# Side-chain replacements in a minibinder against Mth938-like domain-containing protein

The target is Mth938-like domain-containing protein.

Target sequence: MKVDSYRFGEMVIEGKRYTADVIVFPERVQAHWWRAEGHELAPGDLDTLLEAKPEVLVVGTGSPGYLRVLPETEAYLRQQGIRLLAEPTAQAWQTYNRLASGTAKVVAAFHLTC

Starting binder: QPASLVRAPLIVVRPDGTRVLYDIEIDLPRGKLELRDGDGRPGEGVPLTAAEARRLIDRNAPHMPDEMVRYARERLDEFEEANR

Predicted starting complex, target first:
Amino acid sequence: MKVDSYRFGEMVIEGKRYTADVIVFPERVQAHWWRAEGHELAPGDLDTLLEAKPEVLVVGTGSPGYLRVLPETEAYLRQQGIRLLAEPTAQAWQTYNRLASGTAKVVAAFHLTC
Amino acid sequence: QPASLVRAPLIVVRPDGTRVLYDIEIDLPRGKLELRDGDGRPGEGVPLTAAEARRLIDRNAPHMPDEMVRYARERLDEFEEANR
């Protein structure tokens, strides 16, 4: 998949507009990505995403980037051998596009607001 | 495309100038709105009517970024349309 653009509360992916948080898989987008806590990323929020067995997980933390990746989430991903790249979403979507054009299996989880 | 389940952020500025983040949680399938602390505190949200949510957005709009106000209003408009 390729992300076309992003602004606060809106991402365009393969010509489709999304206004709620998303998970981007190699060949599809999951709309309405929901977390138990609005501004935290906990291990339980990743269960469906990790079924794809990504090598790299890109996390867009929002604009300006208030989504916090919890320490236990970082440890969980490290335990699974998954490389985590967490950045504000304005940067993260460009990182995703660069990595997704390569050979690694990349999944992204984008928080679209603050 | 209508939002099904989404958080619309809201900023309240206290008299001392402190900015406090809240989310309006919008459960489109169940027709429910709740106000939740944006800091992720445990517990249940405070139920809101659409009218209460709109007043809360309007009251705080003057000190929120324009894109945040637009986002909240658009999500609430979608909620009201779907739950007429």
């Amino acid at each position: 998949m390729k992300v076309d653009s992003y602004r606060f509360g809106e991402m365009v992916i393969e010509g489709k507009r999304y206004t709620a948080d998303v998970i981007v898989f190699p060949e599809r987008v999951q709309a309405h990505w929901w977390r138990a806590e609005g501004h935290e990323l906990a291990p339980g929020d990743l269960d469906t995403l990790l079924e794809a067995k990504p090598e790299v997980l890109v996390v867009g933390t929002g604009s300006p980037g208030y989504l916090r990746v919890l320490p236990e989430t970082e440890a969980y991903l490290r335990q699974q051998g998954i490389r985590l790249l967490a950045e504000p979403t304005a940067q993260a979507w460009q990182t995703y596009n660069r990595l997704a054009s390569g050979t690694a299996k990349v999944v992204a989880a984008f928080h679209l607001t603050c | 495309q209508p939002a099904s389940l989404v958080r619309a952020p809201l900023i309240v500025v206290r008299p001392d100038g402190t900015r406090v983040l809240y989310d309006i949680e919008i459960d489109l399938p169940r027709g429910k709105l709740e106000l939740r602390d944006g800091d992720g505190r445990p517990g249940e949200g405070v139920p809101l009517t659409a009218a209460e949510a709109r007043r809360l957005i309007d009251r705080n709009a003057p000190h929120m970024p324009d894109e945040m106000v637009r986002y909240a209003r658009e999500r609430l408009d979608e909620f009201e349309e779907a739950n007429r």

Every structure and binding outcome here comes from computation, not from experiment.

## Mutant 1: L21F/R75Q

In the starting binder, our first incumbent, Leu21 on strand 2 rests against target His39 and Cys114, while Arg75 on helix 2 touches target Thr19. Replacing both is expected to reduce affinity sharply.

Phe21 adds target Tyr66 to its contacts, but Gln75 loses hold and the binder shifts, breaking its Arg7 hydrogen bond to the target Arg35 backbone. The larger ring may push the binder out of place.

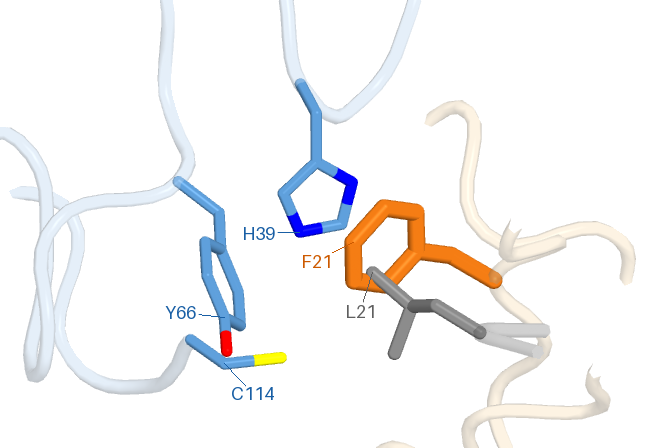
L21F beside target His39, Tyr66 and Cys114, with the old side chain gray, the new one orange and target residues blue. These views use one predicted model apiece and draw its polar contacts as dashes; some don't hold up in repeat predictions, and the text doesn't count them.

## Mutant 2: E67Y/R75G

Both replacements fall on binder helix 2, where Glu67 meets target Phe8 and Arg75 meets target Thr19. A large drop in affinity is expected. The model finds no reliable binding position, so the cause is uncertain, though glycine tends to destabilize helices.

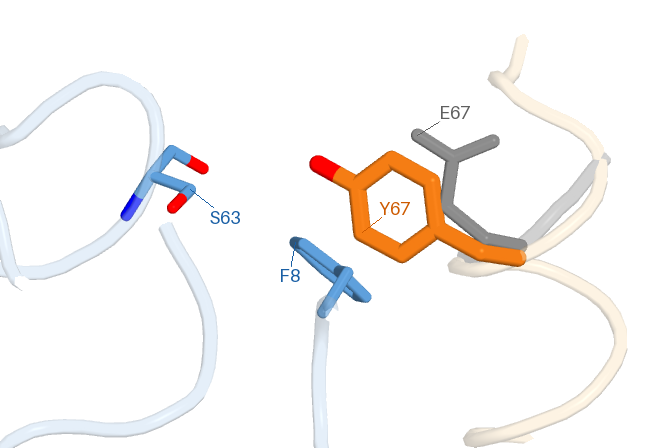
E67Y, overlaid on the incumbent's pose, near target Phe8 and Ser63.

## Mutant 3: A3P/R75K

Binder Ala3, in a loop, grazes target His32, and Arg75 leans on target Thr19. This pair is expected to reduce affinity greatly. The docking becomes uncertain, so keeping a positive charge at position 75 is not enough, at least alongside Pro3.

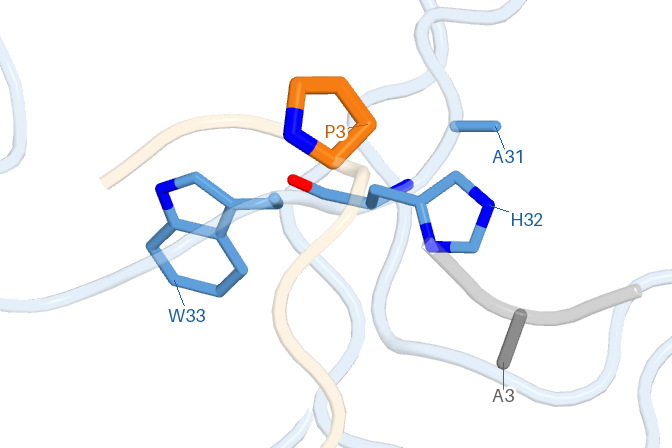
A3P, overlaid on the incumbent's pose, near target Ala31, His32 and Trp33.

## Mutant 4: S4A/E67F

The binder's loop residue Ser4 brushes target His32, while Glu67 lies against target Phe8. Expected affinity falls steeply. Pairing two aromatic rings sounds attractive, but no dependable complex emerges to show which replacement is responsible.

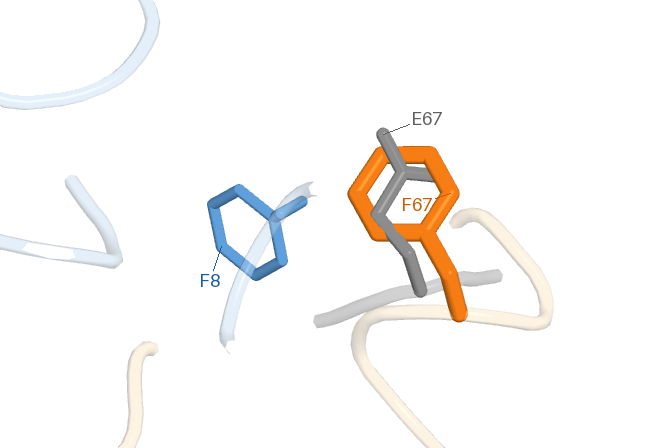
E67F next to target Phe8.

## Mutant 5: R7I/E25K

Binder Arg7, on strand 1, contacts target Trp34 and Gly38 and hydrogen-bonds to the backbone of target Arg35 and Ala36. Binder Glu25, on strand 2, also touches that tryptophan. The replacements are expected to reduce affinity severely.

The binder has no settled placement. Isoleucine removes a positive charge near target Arg35, but its side chain cannot form hydrogen bonds, which may matter more.

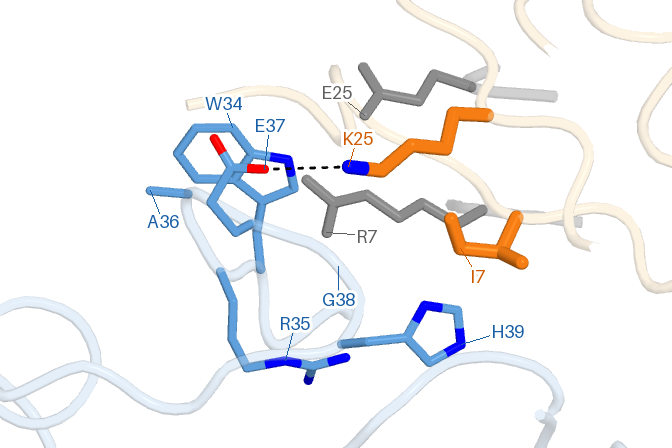
R7I/E25K along the target loop from Trp34 to His39.

## Mutant 6: V6Q/R14E

On binder strand 1, Val6 only skims target Ala20 and Trp34, and Arg14 has no lasting target contact. This mutant is expected to enhance affinity and becomes the incumbent.

Gln6 now sits against target Ala20, and binder Leu5 gains a backbone hydrogen bond to target His32. Glu14 stays out of the interface. Glutamine's longer reach plausibly helps seat the strand, although neither replacement is tested alone.

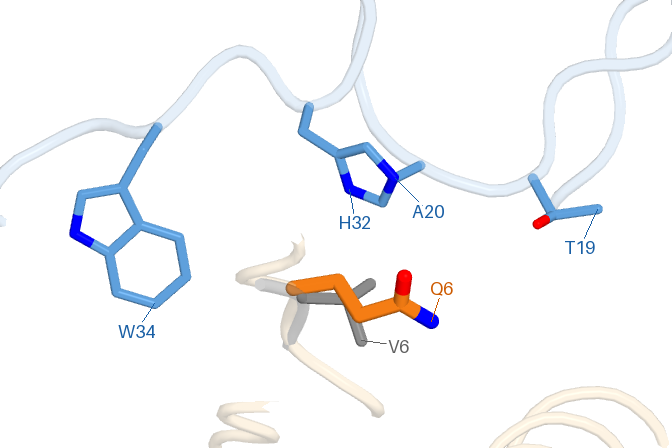
V6Q among target Thr19, Ala20, His32 and Trp34.

## Mutant 7: D23K/R75F

In the new incumbent, Asp23 on strand 2 hydrogen-bonds to target His39, and Arg75 touches target Thr19 near the like-charged target Arg17. Affinity is expected to be much reduced. No trustworthy arrangement results. Lysine cannot accept a hydrogen bond as aspartate can, which may contribute.

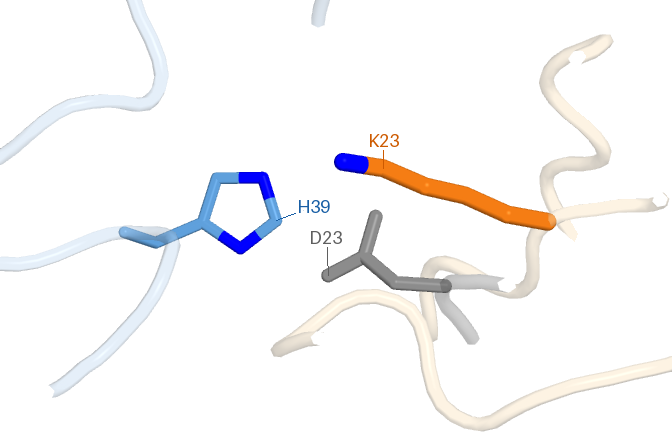
D23K beside target His39.

## Mutant 8: D39Q/R75D

Binder Asp39 lies in a loop with no consistent target partner, whereas Arg75 contacts target Thr19. The prediction is a major reduction in affinity, with the docking unresolved. Aspartate could in principle complement target Arg17, but arginine's particular shape may count for more than its charge.

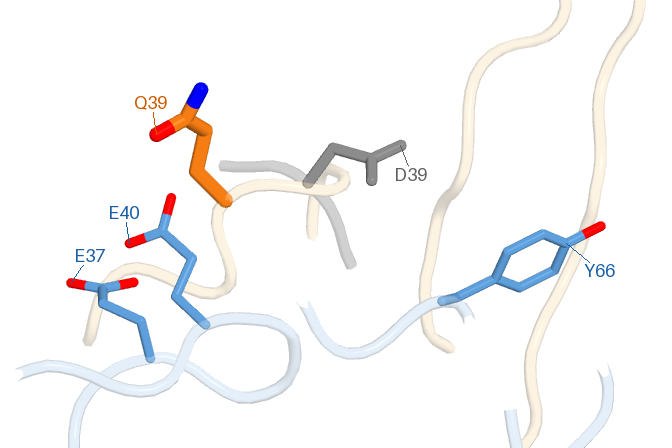
D39Q with target Glu37, Glu40 and Tyr66.

## Mutant 9: P9H/R41K

Pro9 on binder strand 1 nestles against target Thr113 and Cys114, and binder loop residue Arg41 just reaches target Glu37. Changing them is expected to reduce affinity markedly. The complex cannot be placed reliably, perhaps because histidine is too bulky for proline's spot.

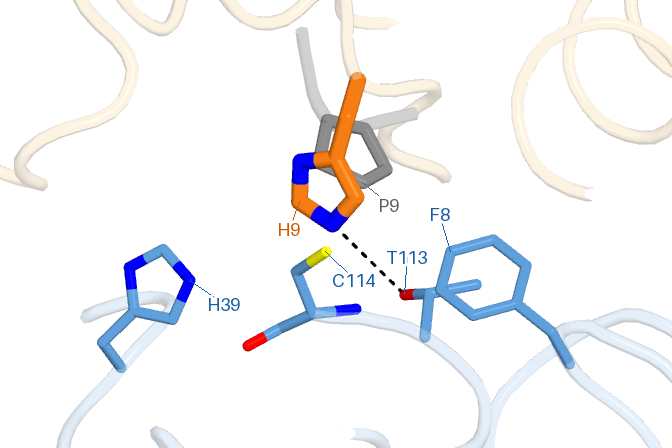
P9H among target Phe8, His39, Thr113 and Cys114.

## Mutant 10: R7F/E74W

Binder Arg7 holds the target backbone at Arg35 and Ala36, while Glu74 on helix 2 makes glancing contact with target Arg17. Expected affinity ends up far below the incumbent's. There is no convincing binding mode, and one likely factor is that phenylalanine cannot replace arginine's hydrogen bonds.

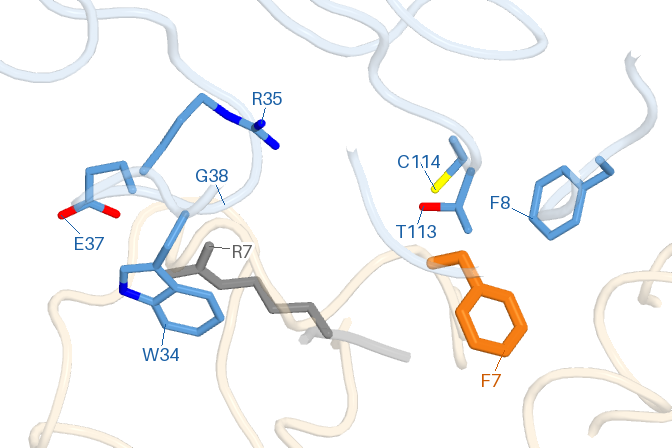
R7F, overlaid on the incumbent's pose, with target residues including Trp34, Arg35 and Gly38.

## Mutant 11: L5R/D37R

Binder Leu5 lies on target Trp34 and makes a backbone hydrogen bond to target His32. Binder Asp37, on strand 3, has no stable target contact. Together the replacements are expected to enhance affinity, and both join V6Q/R14E in the incumbent.

Arg5 keeps both interactions, and Arg37 finds no steady partner, so these contacts do not explain the gain. Arginine can stack favorably on tryptophan, but that explanation is conjecture here.

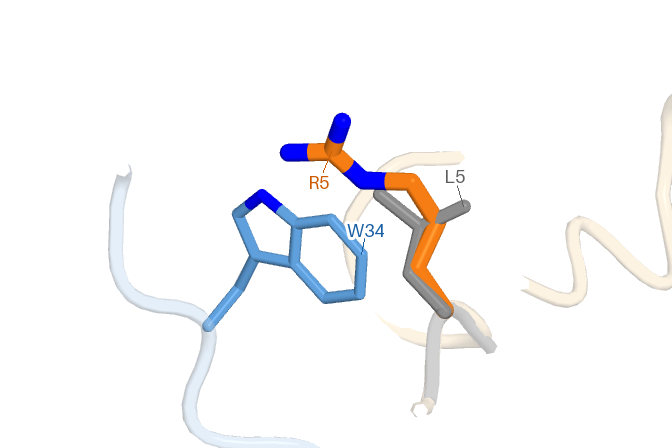
L5R against target Trp34.

## Mutant 12: R7N/M68L

Binder Arg7 engages the target loop from Trp34 to Gly38, and Met68 on helix 2 touches target Phe8 and Cys114. The mutant is expected to reduce affinity heavily, and its position on the target is uncertain. Asparagine may be too short to reproduce arginine's bonds, and branched leucine may fit less well than flexible methionine.

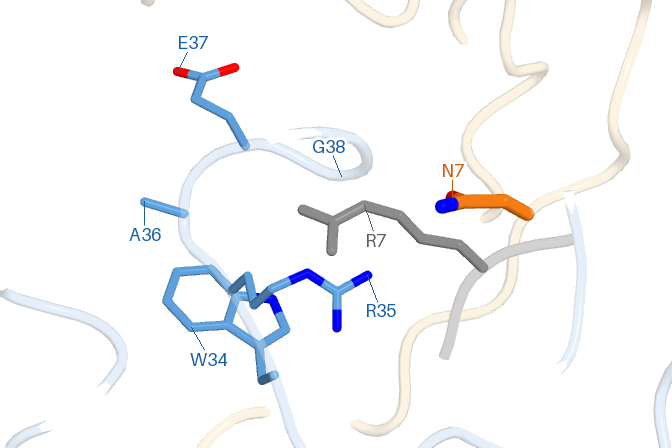
R7N beside the target loop from Trp34 to Gly38.

## Mutant 13: R70V/Y71L

On binder helix 2, Arg70 sits near the target's own Arg7, a like charge. Binder Tyr71 contacts target Phe8, Gly9 and Thr113 and hydrogen-bonds to the target Thr19 backbone. A steep loss of affinity is expected.

Val70 makes no persistent contact. Leu71 retains target Phe8 and Thr113 but loses Gly9 and the hydrogen bond. Although binder Arg75 now bonds to that backbone and Leu21 reaches target Tyr66, binder Arg5, Gln6 and Pro9 let go of target His32, Ala20 and Thr113, respectively. Tyrosine may therefore help align the whole interface.

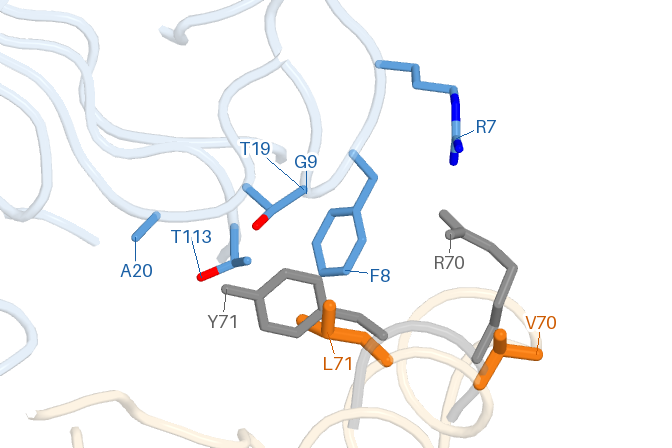
R70V/Y71L with target Arg7, Phe8, Gly9, Thr19, Ala20 and Thr113.

## Mutant 14: A3V/L21Y

Binder Ala3 lightly touches target His32, and Leu21 fits against target His39 and Cys114. These replacements are expected to reduce affinity, though less drastically than the previous pair.

Val3 remains peripheral. Tyr21 keeps target Cys114 and hydrogen-bonds to target Tyr66, but leaves target His39. That histidine gains a backbone hydrogen bond from binder Gly38 while losing its bond to binder Asp23, apparently a poor trade.

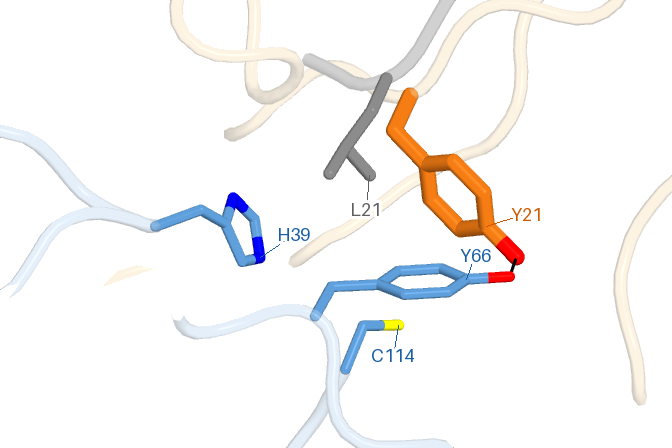
L21Y near target His39, Tyr66 and Cys114.

## Mutant 15: R5L/D23N

Binder Arg5, which contacts target His32 and Trp34, reverts to leucine, while Asp23, bonded to target His39, becomes its neutral amide. Expected affinity drops a long way, and no reliable complex is found. Since earlier incumbents dock with Leu5, suspicion falls on Asn23, though its effect is not isolated.

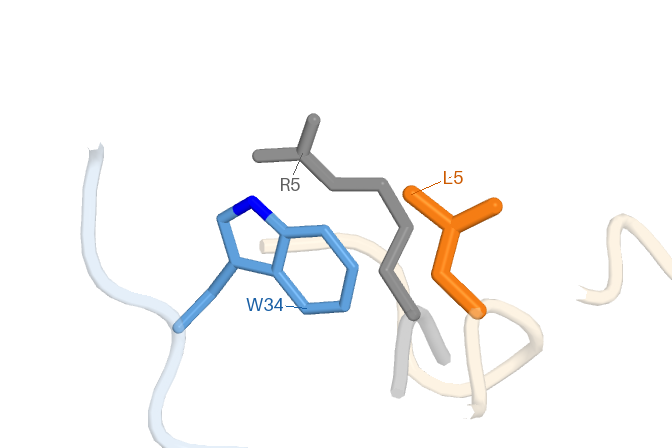
R5L next to target Trp34.

## Mutant 16: L21F/R75F

Phenylalanine replaces both binder Leu21, which touches target His39 and Cys114, and binder Arg75, which touches target Thr19. The combination is expected to reduce affinity substantially.

As in mutant 1, Phe21 adds target Tyr66, position 75 disengages and the binder moves. Its Ile11 and Arg19 also reach Tyr66, but its Arg5 and Gln6 lose target His32, Trp34 and Ala20. Leaning toward Tyr66 seems to cost the grip at the start of strand 1.

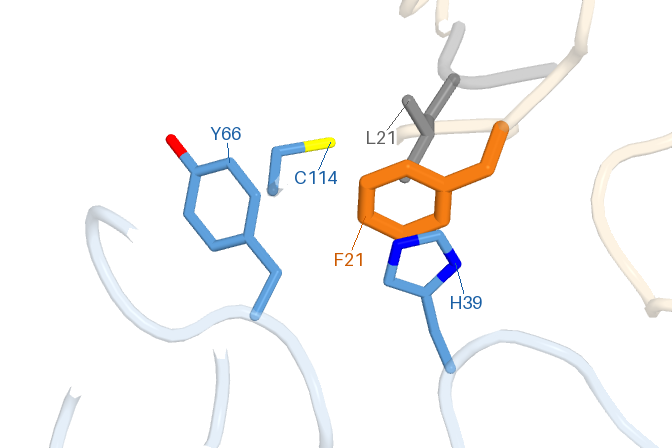
L21F with target His39, Tyr66 and Cys114.

## Mutant 17: R7Y/Y71I

Binder Arg7 and Tyr71 both hydrogen-bond to the target backbone, the former at Arg35 and Ala36 and the latter at Thr19. Far weaker affinity is expected from this mutant. No credible docking remains, plausibly because both sets of bonds are disrupted at once.

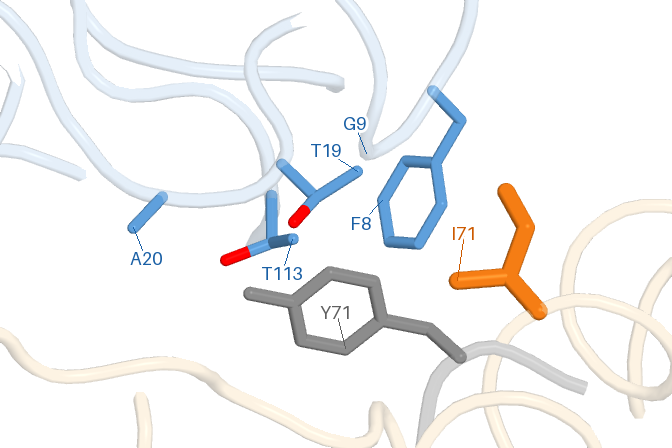
Y71I among target Phe8, Gly9, Thr19, Ala20 and Thr113.

## The final design: L5R/V6Q/R14E/D37R

Mutant 11 is the best overall, with a confidently modelled interface and an expected affinity far above that of the starting binder.

Final binder: QPASRQRAPLIVVEPDGTRVLYDIEIDLPRGKLELRRGDGRPGEGVPLTAAEARRLIDRNAPHMPDEMVRYARERLDEFEEANR

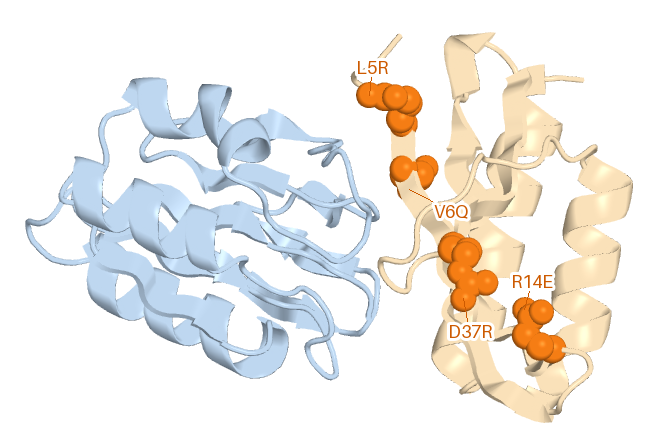
The final complex, with the target pale blue, the binder pale orange and side chains that differ from the start as orange spheres.

## What this target wants from a binder

On binder strand 1, the predictions favor arginine at position 5 against target Trp34, glutamine at 6 against target Ala20, arginine at 7 bonding to the target's Arg35 and Ala36 backbone, and compact proline at 9 beside target Thr113 and Cys114. On strand 2, they favor aliphatic Leu21 and acidic Asp23 around target His39. Binder Glu25 also touches target Trp34, and binder Arg36 forms a salt bridge with target Glu37.

On helix 2, the favored design keeps Glu67 and Met68 against target Phe8, Tyr71 for its ring and hydrogen bond, and Arg75 against target Thr19. Because replacements come in pairs, each single-position preference is an inference, and binder Glu14 and Arg37 may help or merely ride along.

The predictions argue against aromatic rings at binder positions 21 and 67, and against chasing target Tyr66 at the expense of existing contacts. They also discourage removing binder Arg7 or Arg75 just because a like charge sits nearby: every mutant that replaces either is expected to bind much more weakly.